The target is a PRD domain-containing protein from Anaerostipes hadrus: MNQITELINTVLQIVRIHFKIDLNEESISYERFLTHLKFFAARVFDHMEYKDTMQEIYKVMVEQNENAFSGVKKIAEYIKKQYNYKLTIDEQLYLLIHIKRILDEQTK

The starting design is an 81-residue minibinder: MFPPGADGEDPREFMARYYRRLLSALAAFLRRAAEETGSPRDRRRILRMIRRIEDVIERSDDPAELKRLVAEALRFLEETV

This is the structural model for those sequences.
Amino acid sequence: MNQITELINTVLQIVRIHFKIDLNEESISYERFLTHLKFFAARVFDHMEYKDTMQEIYKVMVEQNENAFSGVKKIAEYIKKQYNYKLTIDEQLYLLIHIKRILDEQTK
Amino acid sequence: MFPPGADGEDPREFMARYYRRLLSALAAFLRRAAEETGSPRDRRRILRMIRRIEDVIERSDDPAELKRLVAEALRFLEETV
Repeated sequence: MNQITELINTVLQIVRIHFKIDLNEESISYERFLTHLKFFAARVFDHMEYKDTMQEIYKVMVEQNENAFSGVKKIAEYIKKQYNYKLTIDEQLYLLIHIKRILDEQTK
Repeated sequence: MFPPGADGEDPREFMARYYRRLLSALAAFLRRAAEETGSPRDRRRILRMIRRIEDVIERSDDPAELKRLVAEALRFLEETV
């Protein structure tokens, strides 16, 4: 199993375990999340970082989405420990958007 | 409605600059999303939102219009990205 696949599978497993949910792999939200994770993994291994542009919006979104953000923090810890890569604010915001959408689809 | 500015600063002009800054950040964020989507339809939708943001930033001095577009762009992010 290559490093990109390992990263993606581990992030998906963090989401499953942290939120105690099953991921619907047929949903559009899962497809979008998986697609983002492929690009995200490439950036981690190429050591490419996006510049932070969303500082003010990030704070508001985190305050409004604390549960989803708890998952982002777990992912950030894993990526920093395993790959010595610090997520930028914009990268955290992308993860937050995808995780929030998945979680919203779990509620009725 | 127009408080006298202790420093001469126009609150309406300040808020317009603030919302333009947020919209510029949103447009940059959306450009990256457009590059990373696997959906040609979503990419086209994202590019259209970016053009709308850029157009409004250039032509509008109205803080209420700019604020409304910030809210619309955030909803668009949640639905399309």

The target's site is mostly helical, with nonpolar surface from Met54, Ile57, Leu93, Tyr94 and Ile97, charged groups such as Glu56 and Asp90, and a loop carrying Tyr50 and Thr53. The binder meets it mainly through its first and third helices.

All structures and outcomes here are computed rather than measured, and real binding may differ. Each candidate makes one swap in the working design, the best binder so far.

What happens on swapping Leu77 to Met, where the third helix rests against the target's Ile97? The candidate is predicted to bind much more weakly. Methionine reaches the target's Leu93 as well, but several first-helix contacts rearrange, so the longer chain may disturb how the binder sits.

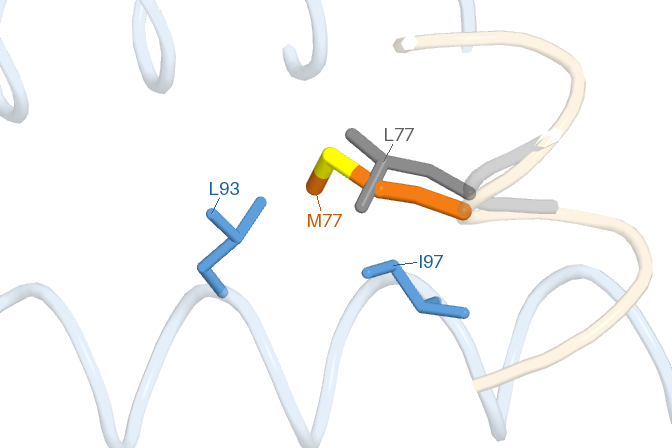
Leu77 to Met, with the old side chain gray, the new one orange and target Leu93 and Ile97 blue. Dashes in these pictures mark polar contacts in a single prediction; the description keeps to bonds found in a majority of the models.

How about binder Arg32 to His, replacing a first-helix residue that lies against target Tyr50 and forms a salt bridge with Asp90? Weaker binding is predicted. Histidine only grazes the target's Tyr94 and the binder shifts, probably because this short, mostly neutral side chain cannot keep the salt bridge.

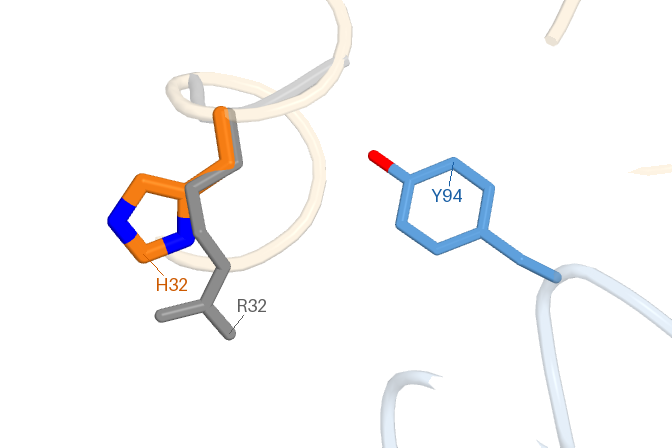
Arg32 to His near target Tyr94, with the old binder laid onto the new pose.

The first helix's Glu36 hydrogen-bonds to target His36 and Tyr50, touches Phe39 and pairs with Arg43, so what comes of Glu36 to Ile? This version is predicted to bind more weakly. Isoleucine trades that network for contact with the target's Tyr94, apparently a poor exchange in a spot suited to a carboxylate.

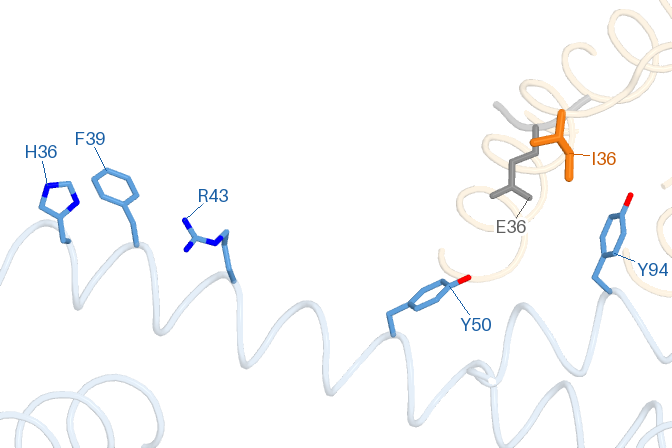
Glu36 to Ile among target His36, Phe39, Arg43, Tyr50 and Tyr94.

Does Thr80 to Glu matter, at a third-helix position that just brushes the target's Arg32 and Arg101? It does, and predicted binding weakens. Despite its complementary charge, glutamate also only skims those arginines, and the contacts leave the loss unexplained.

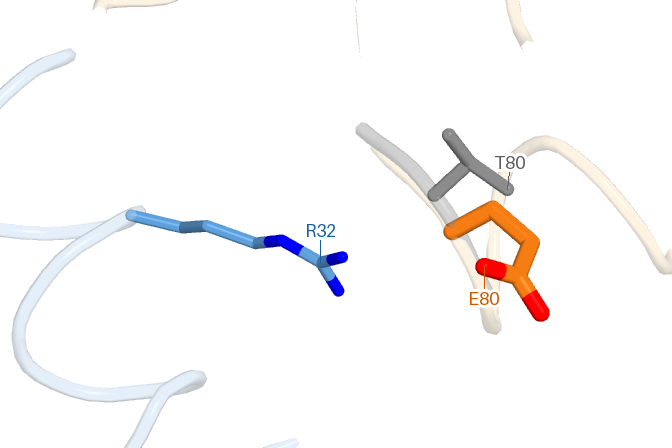
Thr80 to Glu beside the target's Arg32.

What does Ala25 to Gly do, removing a first-helix methyl group that sits against target Thr53? The candidate is predicted to bind more tightly and becomes the working design. Gly25's backbone hydrogen-bonds to Thr53, and binder Ala28 now touches that threonine too, though binder Ala33 loses its hydrogen bond to target Tyr94. Glycine usually costs helix stability, but here it may let the helix settle closer to the loop.

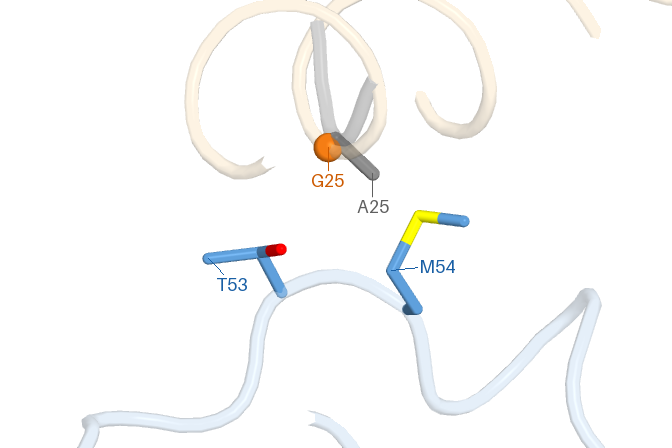
Ala25 to Gly next to target Thr53 and Met54.

Binder Arg32 now touches target Tyr50 and Tyr94, hydrogen-bonds to Lys51's backbone and pairs with Asp90, so how does Arg32 to Lys fare? Predicted binding is about the same, and arginine stays. Lysine reproduces all those contacts, suggesting that a long chain with a positive tip is what counts.

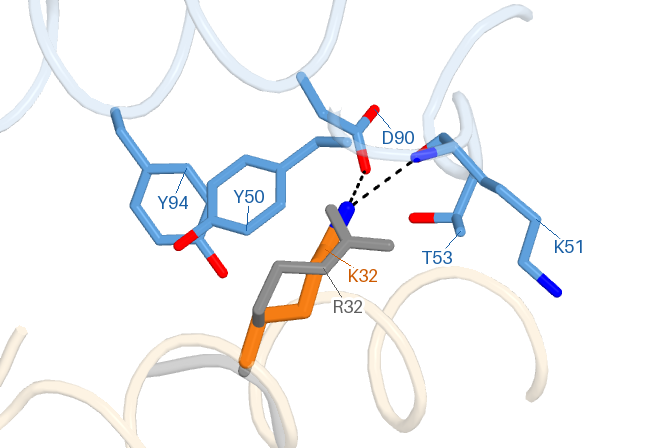
Arg32 to Lys with target Tyr50, Lys51, Thr53, Asp90 and Tyr94.

And binder Arg32 to Tyr, putting an aromatic ring in place of target Asp90's partner? It is predicted to bind far more weakly. No reliable bound arrangement emerges, so new contacts are unknown, but the lost positive charge is a plausible cause.

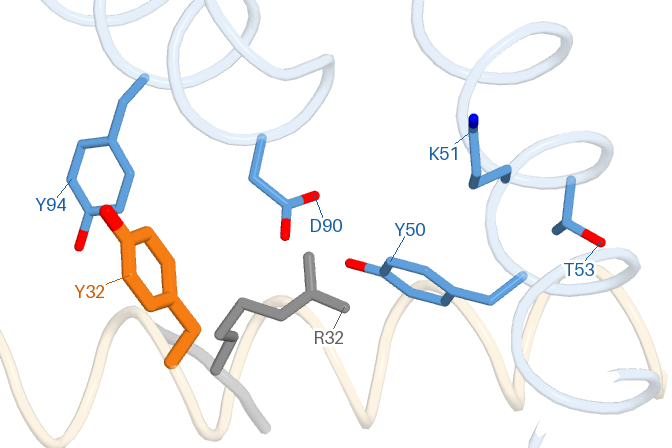
Arg32 to Tyr with target Tyr50, Lys51, Thr53, Asp90 and Tyr94.

What if the charge facing target Asp90 is reversed, with binder Arg32 to Glu? Much weaker binding is predicted. Glutamate makes only glancing contact with target Tyr94, and the binder moves, losing Gly25's hydrogen bond to the target loop. Repulsion from Asp90 likely adds to the cost of the missing salt bridge.

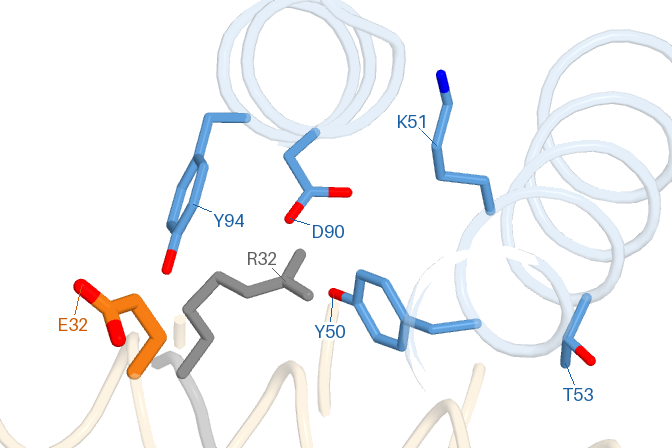
Arg32 to Glu with target Tyr50, Lys51, Thr53, Asp90 and Tyr94.

The first helix's Phe29 nestles among target Met54, Asp90, Leu93, Tyr94 and Ile97, so what follows from Phe29 to Val? The candidate is predicted to bind much more weakly. Its placement on the target becomes uncertain; valine, though hydrophobic, is probably too small to fill the space the ring occupied.

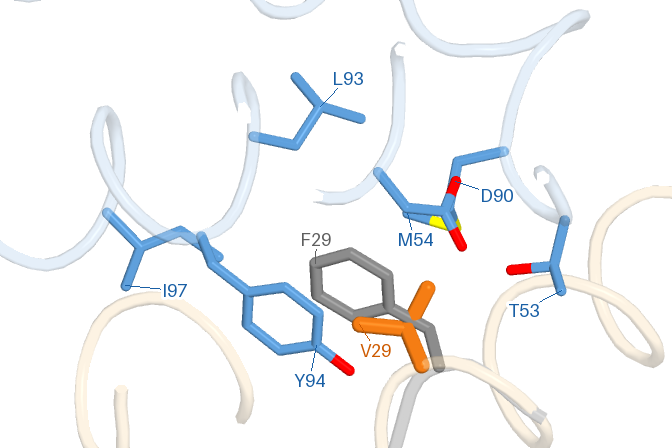
Phe29 to Val, laid onto the earlier design's pose, with target Thr53, Met54, Asp90, Leu93, Tyr94 and Ile97.

Where does Glu35 to Val lead, at a first-helix position that scarcely reaches target Phe39? Predicted binding hardly changes, and the swap is not kept. Valine's contact is just as faint, which suggests the position contributes little to the interface.

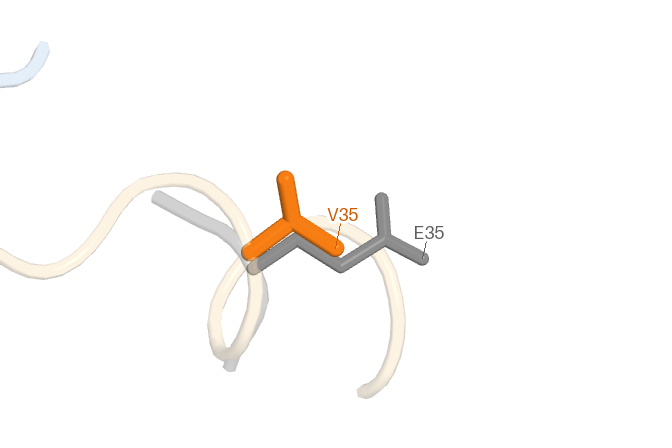
Glu35 to Val, with no target residue close enough to be drawn.

What about Gly25 to Ser, where the binder's backbone hydrogen-bonds to target Thr53? This candidate is predicted to bind far more weakly. Serine bonds to Thr53's backbone instead, and binder Ala28 loses its contact with that residue. As with alanine, a side chain may obstruct close approach, though the contacts do not fully explain so large a drop.

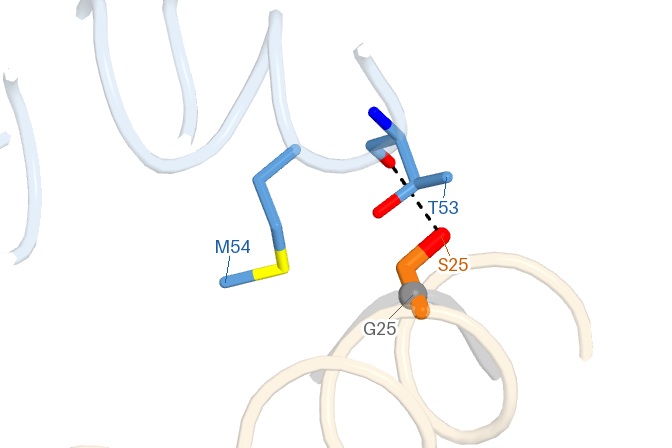
Gly25 to Ser next to target Thr53 and Met54.

On the second helix, Asp42 forms a salt bridge with the target's Arg32, so how does Asp42 to Met turn out? The prediction is weaker binding. Methionine only brushes the arginine, and the lost charge pair is the likely reason.

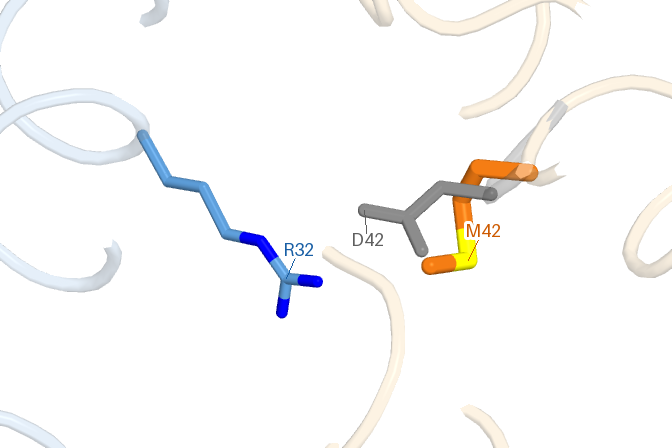
Asp42 to Met beside the target's Arg32.

Does Leu22 to Met change things where the first helix leans on target Glu56 and Ile57? The candidate is predicted to bind about as tightly, so leucine remains. Methionine touches the same pair, and either nonpolar chain seems adequate to cover it.

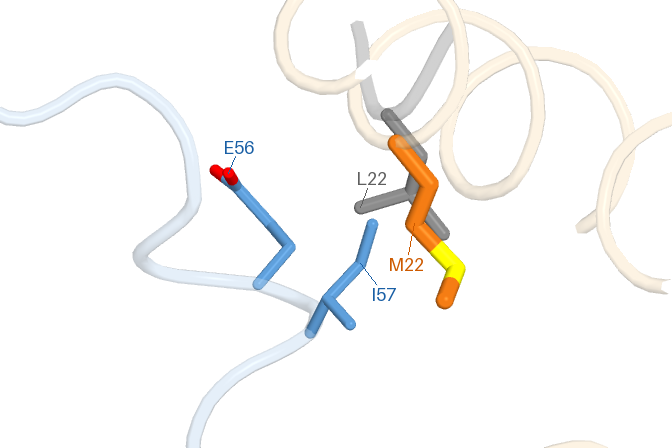
Leu22 to Met against target Glu56 and Ile57.

What of Thr80 to Ile, back at the binder's light contact with target Arg32 and Arg101? It is predicted to bind more weakly. Isoleucine grazes only the target's Arg32, while binder Phe29 loses its contact with target Ile97 and its hydrogen bond to Tyr94. Nothing in the local contacts explains why threonine beats both replacements.

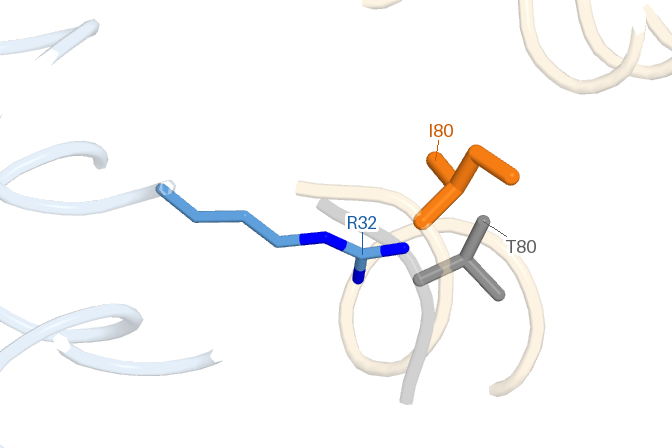
Thr80 to Ile beside the target's Arg32.

How does Arg21 to Tyr play out, given this first-helix arginine's salt bridge with target Glu56? Predicted binding holds roughly level, and the working design stays. Tyrosine merely skims target Gln55 and Glu56, hinting that the bridge adds little.

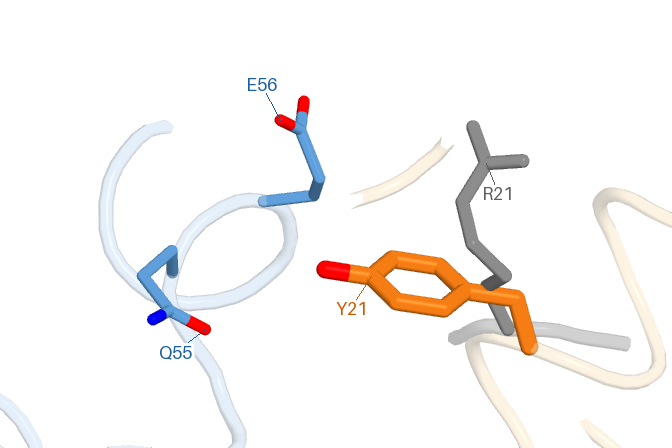
Arg21 to Tyr near target Gln55 and Glu56.

And Arg21 to Asn, a short, neutral replacement for that same partner of target Glu56? Again little change is predicted, and arginine is retained. Asparagine makes no lasting contact with the target; perhaps water satisfies these charges about as well as they satisfy each other.

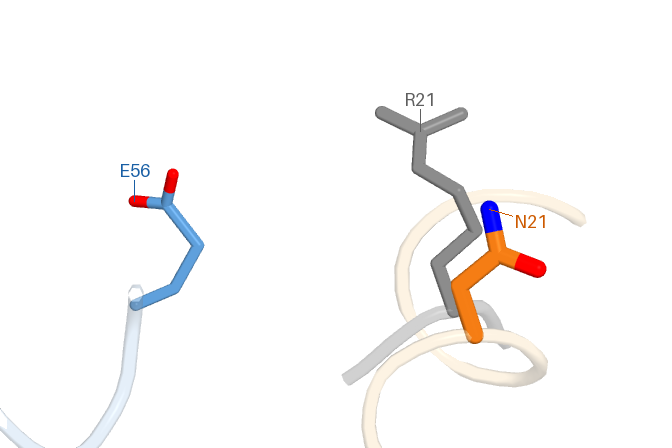
Arg21 to Asn near target Glu56.

What happens with Glu78 to Phe, at a third-helix residue whose backbone hydrogen-bonds to target Arg101? The candidate is predicted to bind more tightly and is carried forward. The backbone bond survives, while the ring settles against target Met61, Ile97 and Lys100. It probably buries nonpolar surface that glutamate left unused, including the lysine's hydrocarbon stem.

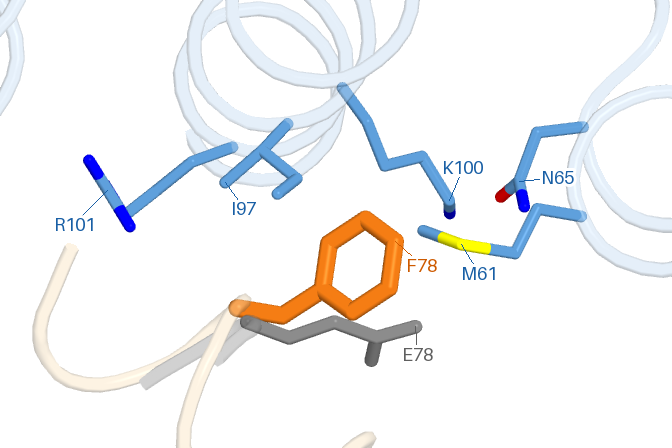
Glu78 to Phe among target Met61, Asn65, Ile97, Lys100 and Arg101.

The best design overall combines Ala25 to Gly with Glu78 to Phe, and is predicted to bind much more tightly than the start, with a confidently modelled interface: MFPPGADGEDPREFMARYYRRLLSGLAAFLRRAAEETGSPRDRRRILRMIRRIEDVIERSDDPAELKRLVAEALRFLFETV

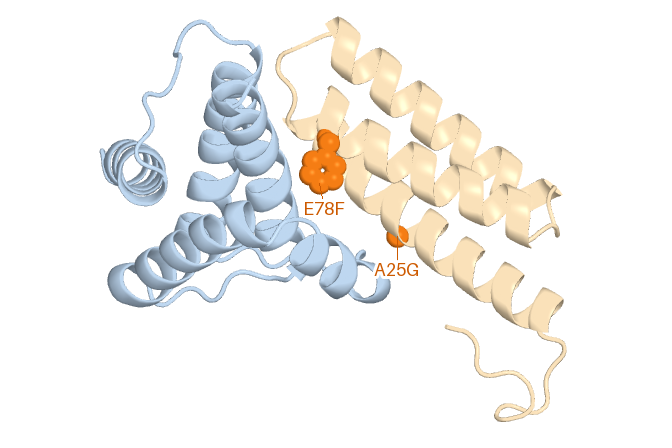
The whole final complex, with the target pale blue, the binder pale orange and side chains that differ from the start as orange spheres.

For this target, the predictions favor large aromatic side chains at binder positions 29 and 78, supported by nonpolar contacts from Leu22, Leu26 and Leu77. They prefer glycine at 25, opposite target Thr53, and arginine or lysine at 32 to reach target Asp90. The binder's acidic Glu36 and Asp42 are worth keeping as partners for the target's Arg43 and Arg32, respectively. Binder positions 21 and 35 look tolerant, and 22 accepts methionine.

In the binder, the predictions argue against shrinking Phe29, adding a side chain at 25, removing the positive charge at 32, making 36 or 42 hydrophobic, putting methionine at 77, or replacing Thr80 with glutamate or isoleucine.